Student: The target is a YCII-related domain-containing protein from the Terrabacteria group, with this sequence: MQFMLLAYDGTDEGALDRRLAAREAHIALGDKLVAEGHMLFGTAILDANERMIGSMIVLEYPSRAELDAWLKIEPYVVQDVWKTIEVKTVRVGPSFVGLHK

The starting design is an 89-residue minibinder: SIERFREDWPGFPPSAQRRLNKVVDIVRDGIAGGDAEDLIIIALIAVTAVKFIMKKATPEERRKLERFLEYLERQLAEAREERLRAALQ

Predicted structure:
Amino acid sequence: MQFMLLAYDGTDEGALDRRLAAREAHIALGDKLVAEGHMLFGTAILDANERMIGSMIVLEYPSRAELDAWLKIEPYVVQDVWKTIEVKTVRVGPSFVGLHK
Amino acid sequence: SIERFREDWPGFPPSAQRRLNKVVDIVRDGIAGGDAEDLIIIALIAVTAVKFIMKKATPEERRKLERFLEYLERQLAEAREERLRAALQ
């Protein structure tokens, strides 16, 4: 099953500091999930001034429960970087199947 | 038990208490899961989170966090040993 995660950072004064502190662990976990075929695509969402305000990530897991298990350990969740999270079930379009090696 | 560390969080800022309780939750569940590779990853995430909180901690908060960090580092070391042992068998 494929999922789109749409998440937005907190707007408090410490939010950017928490994102920067968690970023290395977030990328390290992401690299592992890309290699295992679980993370298909990841982006930072930008505002009009190109500041990072959130994330959009496409993932593949056998079930929502396995996605939720990943989300619990996600460094941006653990360190309160993402304040809102929305998950949608999706299907990657046929032109993009196999794009991730 | 890792659950006893929750007794140390009163007195911390509310946001720090929330994050520290999340760390307890994921490490507890990682230990119960029994997979050494998963626990290595979880423990590394946990150590990173605790070290960030320690940067702005009071001396009293730092002492409590150092004890928790020592526990987490021990879990990481034990999980790494288990992975090595499994790979050699």
């Amino acid at each position: 099953m494929q999922f789109m995660l749409l998440a937005y950072d907190g707007t408090d004064e410490g939010a950017l500091d928490r994102r920067l502190a968690a970023r290395e662990a977030h990328i390290a976990l992401g690299d592992k999930l890309v290699a295992e075929g679980h993370m298909l695509f990841g982006t930072a969402i930008l505002d009009a001034n190109e500041r990072m305000i959130g994330s959009m990530i496409v993932l593949e897991y056998p079930s929502r429960a396995e996605l939720d298990a990943w989300l619990k350990i996600e460094p941006y969740v653990v360190q309160d970087v993402w304040k809102t999270i929305e998950v949608k079930t999706v299907r990657v379009g046929p032109s993009f199947v196999g794009l991730h090696k | 038990s890792i659950e006893r560390f929750r007794e140390d969080w009163p007195g911390f800022p509310p946001s720090a208490q929330r994050r520290l309780n999340k760390v307890v939750d994921i490490v507890r569940d990682g230990i119960a899961g029994g997979d050494a590779e998963d626990l290595i990853i979880i423990a590394l995430i946990a150590v990173t989170a605790v070290k960030f909180i320690m940067k702005k901690a009071t001396p009293e908060e730092r002492r409590k966090l150092e004890r928790f960090l020592e526990y987490l580092e021990r879990q990481l070391a034990e999980a790494r040993e288990e992975r090595l042992r499994a790979a050699l068998q």

Where do they meet?

Tutor: At a mostly helical site. The binder's second helix sets Arg18, Arg19, Lys22, Ile26 and Asp29 against the target's stretch from Lys72 to Asp80. From its third helix, Ile41 reaches target Lys32, Ile42 and Ile45 reach target Ile73, Ala49 meets target Gln79, and Phe52 lies on target Asp17, Arg18 and Ala21. These structures, like every gain, loss or tie in binding, are computed rather than measured.

Student: What happens with Lys22 to Arg and Phe52 to Tyr in the binder?

Tutor: The mutant is predicted to bind more tightly, and becomes the parent for what follows. Arg22 keeps lysine's salt bridge to target Asp80 and hydrogen bond to the backbone of target Val77, adding another to that of Val78. Tyr52 keeps the ring's packing and adds a hydrogen bond to target Asp17. Binder Ile41 also gains target Ala28 and Leu29. Both substitutions extend hydrogen bonding, and either could be responsible.

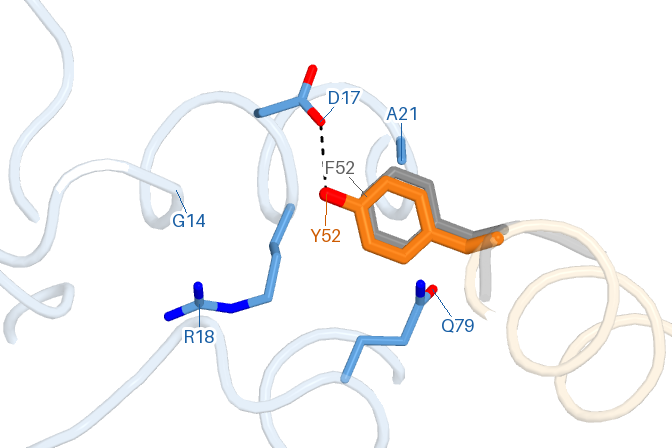
Phe52 to Tyr near target Asp17, Arg18 and Ala21, with the old side chain gray, the new one orange and target residues blue. Each close-up shows one of several predicted models, with close polar atoms joined by dashes; the discussion ignores those that don't recur across predictions.

Student: And Ile26 to Met with Tyr52 to Asn?

Tutor: Predicted affinity falls sharply, so the parent stays. Met26 trades target Lys72 for Val78. Asn52 hydrogen-bonds to target Gln79 and the Ala21 backbone but leaves target Asp17 and Arg18, while binder Arg19 loses its salt bridge to target Asp80. The new bonds may not repay the loss of a broad ring.

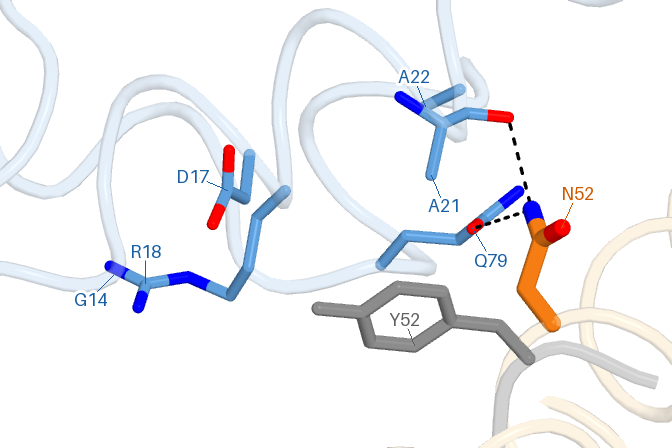
Tyr52 to Asn beside target Asp17, Arg18, Ala21 and Gln79.

Student: What about Ser15 to Glu and Arg19 to Ile?

Tutor: That pair is computed to be favorable, and both carry forward. Position 15 only grazes target Asp80, before and after. Ile19 gives up the salt bridge to that aspartate but still rests against target Gln79, and it removes a positive charge close to target Arg18. Relief of repulsion is a plausible reason, though it isn't isolated. Elsewhere, binder Thr48 gains target Ala25, and Tyr52 stops packing against target Asp17.

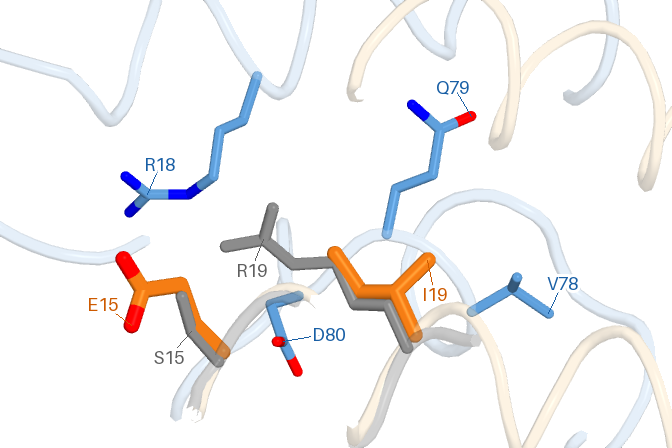
Arg19 to Ile and Ser15 to Glu, with target Arg18, Val78, Gln79 and Asp80.

Student: How do Asp38 to Arg and Ile45 to Phe fare?

Tutor: This mutant is predicted to bind far more weakly. In the parent, Asp38 pairs with target Lys32, and Ile45 sits against target Ile73 and Pro75. The mutant cannot be placed reliably on the target, so charge repulsion and an oversized ring are only guesses.

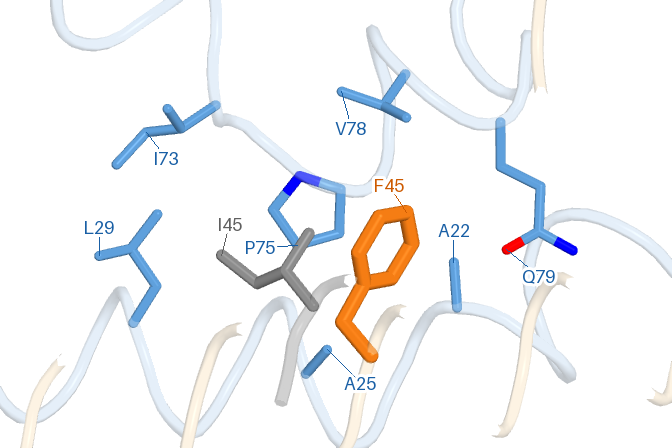
Ile45 to Phe among target Leu29, Ile73, Pro75 and Val78.

Student: Ile26 to Thr, together with Ile42 to Leu?

Tutor: They are computed to be strongly unfavorable. Both isoleucines touch target Ile73. Thr26 still does, with a smaller, more polar side chain, whereas Leu42 shifts to target Lys32 and Trp70. Poorer nonpolar cover for Ile73 may be the cost.

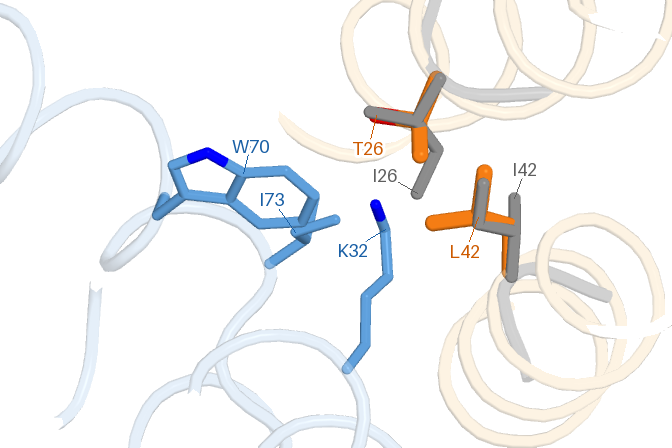
Ile26 to Thr and Ile42 to Leu near target Lys32, Trp70 and Ile73, with the old binder overlaid on the new pose.

Student: What of Ile26 to Met with Leu65 to Ala?

Tutor: Predicted affinity falls. Met26 keeps target Ile73 and adds Val78, and position 65, in the binder's fourth helix, has no lasting target contact either way. The contacts don't explain the loss. Methionine's flexibility or weaker packing within the binder might.

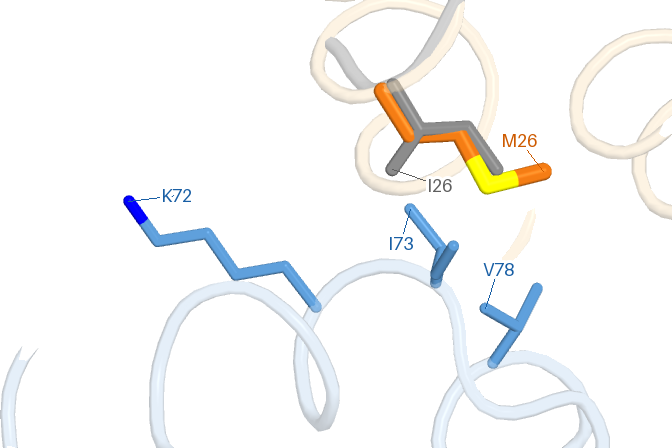
Ile26 to Met beside target Lys72, Ile73 and Val78.

Student: Suppose we take Glu15 to Phe and Tyr52 to Glu.

Tutor: Binding is predicted to be much weaker. Phe15 finds no stable partner. Glu52 keeps target Ala21 but loses target Arg18, despite their opposite charges, which suggests that spot suits a ring better than an acid. Binder Ile41 and Thr48 also lose target Ala28 and Ala25, respectively.

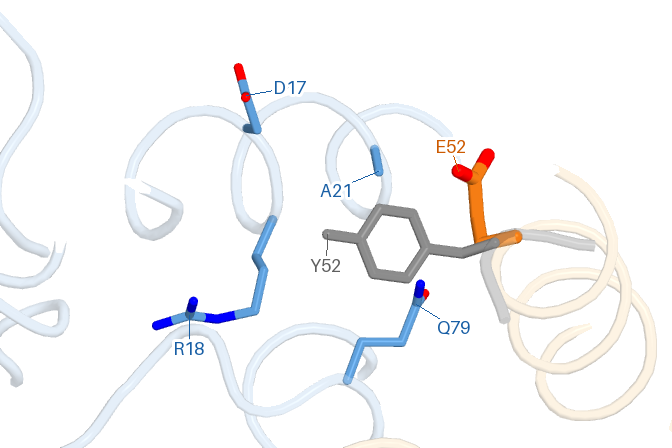
Tyr52 to Glu near target Asp17, Arg18 and Ala21.

Student: And Glu37 to Tyr plus Ile41 to Phe?

Tutor: That mutant is computed to be highly unfavorable. Tyr37 lies against target Lys32, which glutamate only brushes, and Phe41 meets the same target Ala28, Leu29 and Lys32 as isoleucine. The rings may be too bulky, but the contacts themselves reveal no cause.

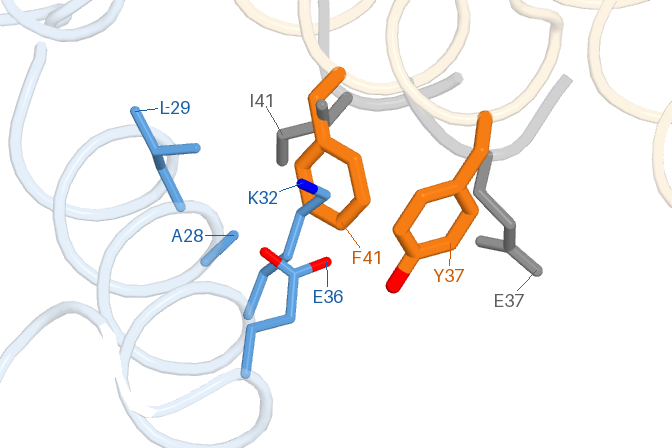
Ile41 to Phe and Glu37 to Tyr, with target Ala28, Leu29, Lys32 and Glu36.

Student: What does reverting Arg22 to Lys do, alongside Glu37 to Met?

Tutor: The mutant is predicted to bind more weakly. Lys22 keeps the salt bridge but loses the hydrogen bond to the backbone of target Val78, and Met37 hardly reaches target Lys32. Binder Asp38 loses its bridge to that lysine, and Ile41 loses target Ala28 and Leu29. This fits arginine's branched tip offering more than charge, although Met37 may contribute.

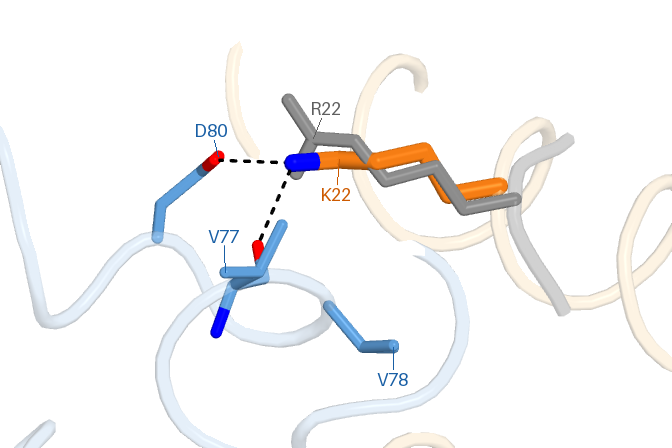
Arg22 to Lys beside target Val77, Val78 and Asp80.

Student: How about the binder's Arg18 to Met, with Tyr52 to Asn?

Tutor: Predicted affinity drops. Met18 touches target Asp80 but cannot replace the salt bridge. Asn52 again bonds to target Gln79 and the Ala21 backbone while leaving target Arg18. The Asp38 bridge and part of Ile41's packing also go, so the binder's loss could have several sources.

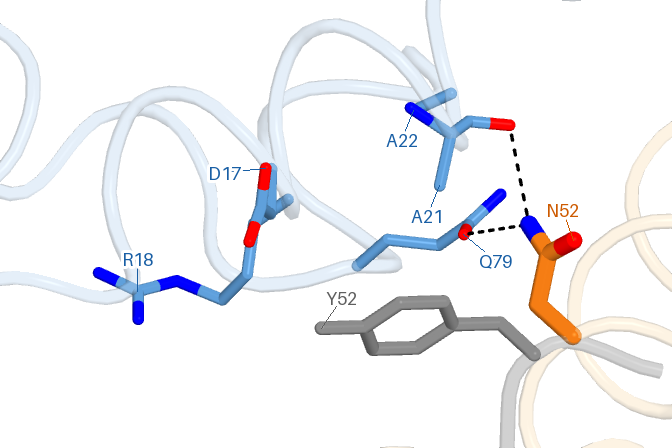
Tyr52 to Asn with target Arg18, Ala21 and Gln79.

Student: Glu15 to His and Ile26 to Glu?

Tutor: The pair is computed to be very unfavorable. No dependable bound arrangement emerges, so there are no new contacts to read. Since Glu15 is peripheral and Ile26 lies on target Ile73, putting a charge against that nonpolar side chain is the likelier problem.

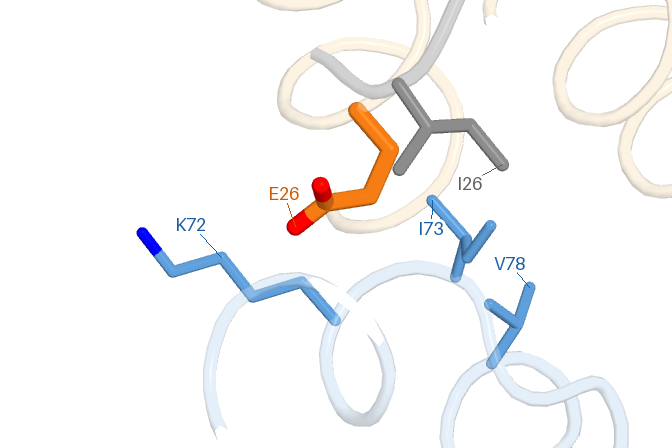
Ile26 to Glu near target Lys72, Ile73 and Val78.

Student: What comes of Ile42 to Val with Ile45 to Met?

Tutor: Predicted affinity falls steeply. The shorter Val42 no longer holds target Ile73. Met45 leaves it too, keeping target Pro75 and picking up Ala25 and Val78. Binder Ile26 gains target Val78, while Thr48 loses target Ala25. The new contacts apparently cannot make up for uncovering Ile73.

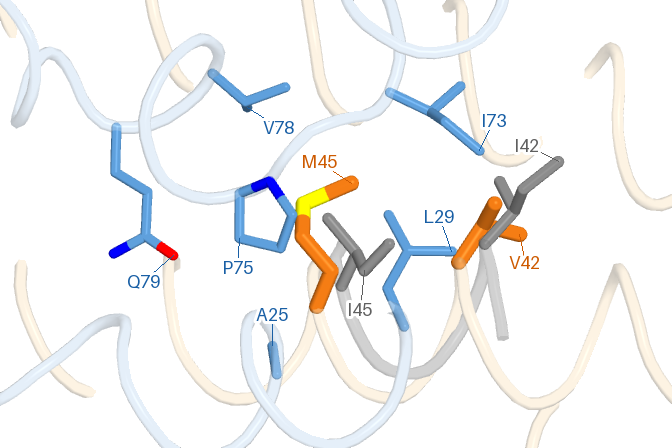
Ile45 to Met and Ile42 to Val among target Ala25, Ile73, Pro75 and Val78.

Student: And Thr48 to Asn with Met54 to Leu?

Tutor: Predicted binding is about unchanged, and the parent is retained. Asn48 exchanges packing against target Ala25 for hydrogen bonds to target Gln79 and the Ala21 backbone. Position 54 has no consistent target partner. The binder's Asp38 bridge and some Ile41 packing disappear, perhaps offsetting the new bonds.

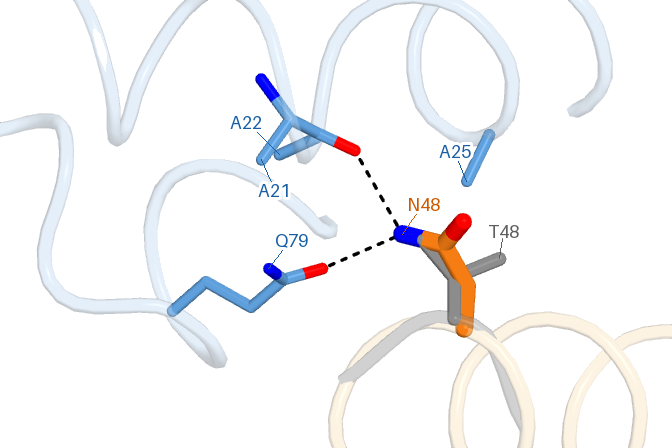
Thr48 to Asn beside target Ala21, Ala25 and Gln79.

Student: What about Ile19 to Arg and Ile26 to Met?

Tutor: This mutant is predicted to bind much more weakly. Arg19 regains its salt bridge to target Asp80, but also its closeness to the positive target Arg18. Met26 stays on target Ile73, while binder Ile45 loses it and Thr48 loses target Ala25. Repulsion may contribute, but Met26 appears in other unfavorable mutants too.

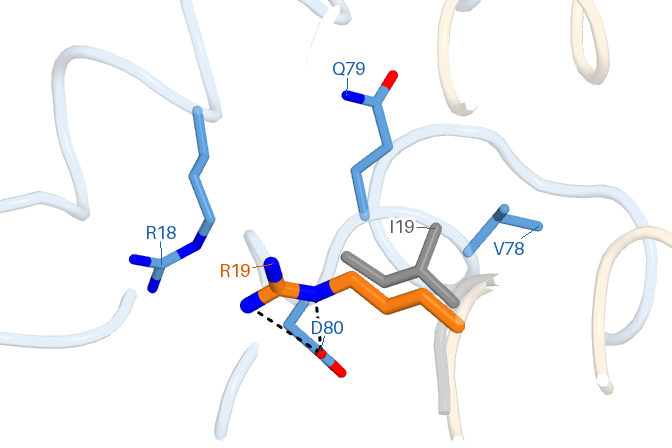
Ile19 to Arg with target Arg18, Gln79 and Asp80.

Student: How do Glu15 to Asp and Arg80 to Ile turn out?

Tutor: Predicted affinity rises, making this the new parent. Asp15 only skims target Asp80, as glutamate does, and binder position 80, in the fourth helix, makes no persistent target contact. Elsewhere, binder Leu44 replaces Thr48 against target Ala25, Ile42 loses target Ile73, and Glu37 nears the like-charged target Glu36. These shifts don't readily explain the gain.

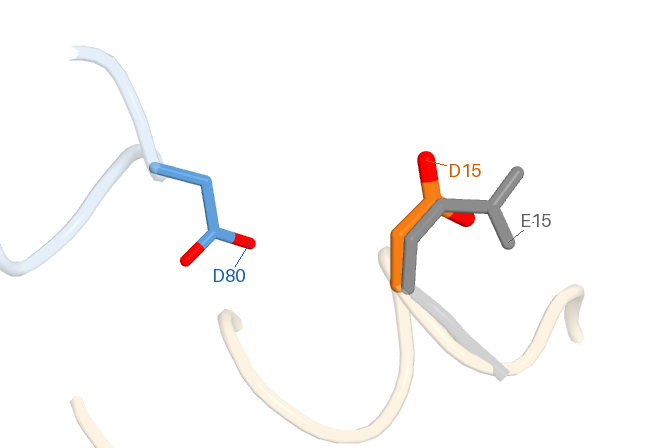
Glu15 to Asp beside target Asp80.

Student: Ile2 to Val, with Ala77 to Gly?

Tutor: The pair is computed to be roughly neutral and isn't kept. These positions, in the binder's first and fourth helices, have no steady hold on the target before or after.

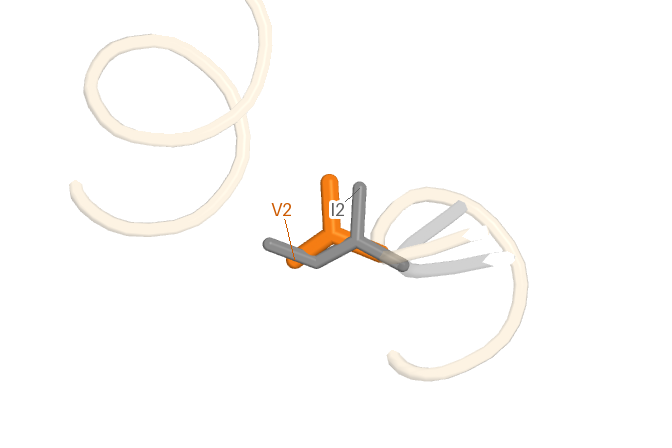
Ile2 to Val, with no target residue near enough to draw.

Student: And the binder's Arg18 to Tyr with Tyr52 to His?

Tutor: Predicted affinity falls a long way. Tyr18 loses the salt bridge to target Asp80, and the smaller His52 keeps target Ala21 but not target Arg18. Binder Arg22 also loses its bridge to target Asp80 and its bond to the Val78 backbone. Both ends of the interface seem to loosen.

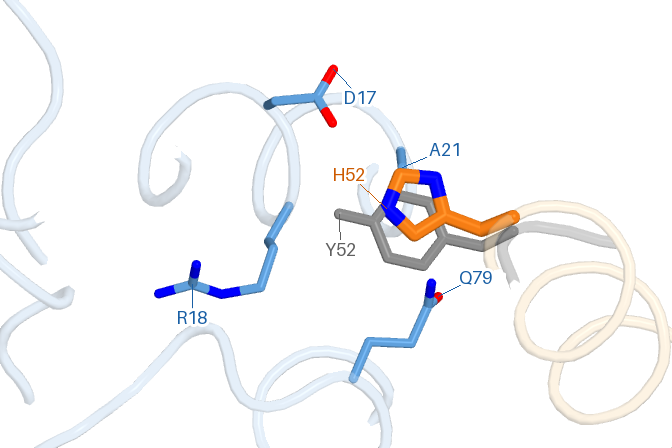
Tyr52 to His near target Asp17, Arg18 and Ala21.

Student: Which design comes out best overall?

Tutor: The one carrying Ser15 to Asp, Arg19 to Ile, Lys22 to Arg, Phe52 to Tyr and Arg80 to Ile. It is predicted to bind far more tightly than the start, with a confidently modelled interface: SIERFREDWPGFPPDAQRILNRVVDIVRDGIAGGDAEDLIIIALIAVTAVKYIMKKATPEERRKLERFLEYLERQLAEAIEERLRAALQ

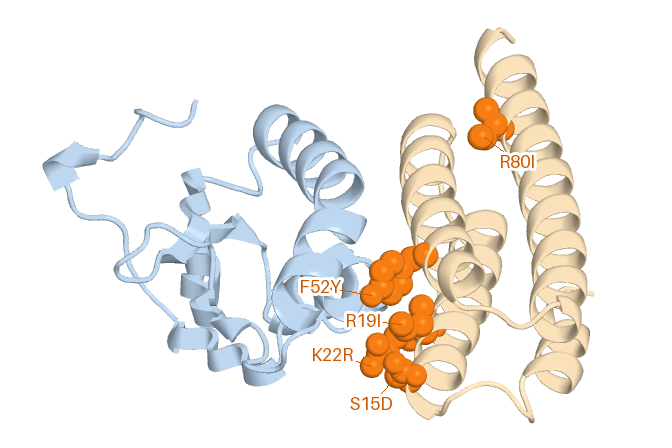
The final complex, with the target pale blue, the binder pale orange and side chains that differ from the start as orange spheres.

Student: So what does this target want from a binder?

Tutor: The substitutions come in pairs, so individual roles are inferences. On the binder's second helix, the predictions favor arginines at 18 and 22 to pair with target Asp80, the latter also bonding to the target backbone at Val77 and Val78. They favor a nonpolar residue at 19, against target Val78 and Gln79.

In the middle, they favor isoleucines: 26 and 45 against target Ile73, and 41 against target Ala28, Leu29 and Lys32. Binder Ile42 seems worth keeping, though its contact is absent from the final model, as does Asp38 opposite target Lys32. At 52, they favor tyrosine across target Arg18 and Ala21.

They argue against a positive charge at 19, polar residues or methionine at 26, bulky rings at 41 or 45, and smaller polar residues at 52. New contacts alone don't ensure higher predicted affinity, especially when they displace existing packing.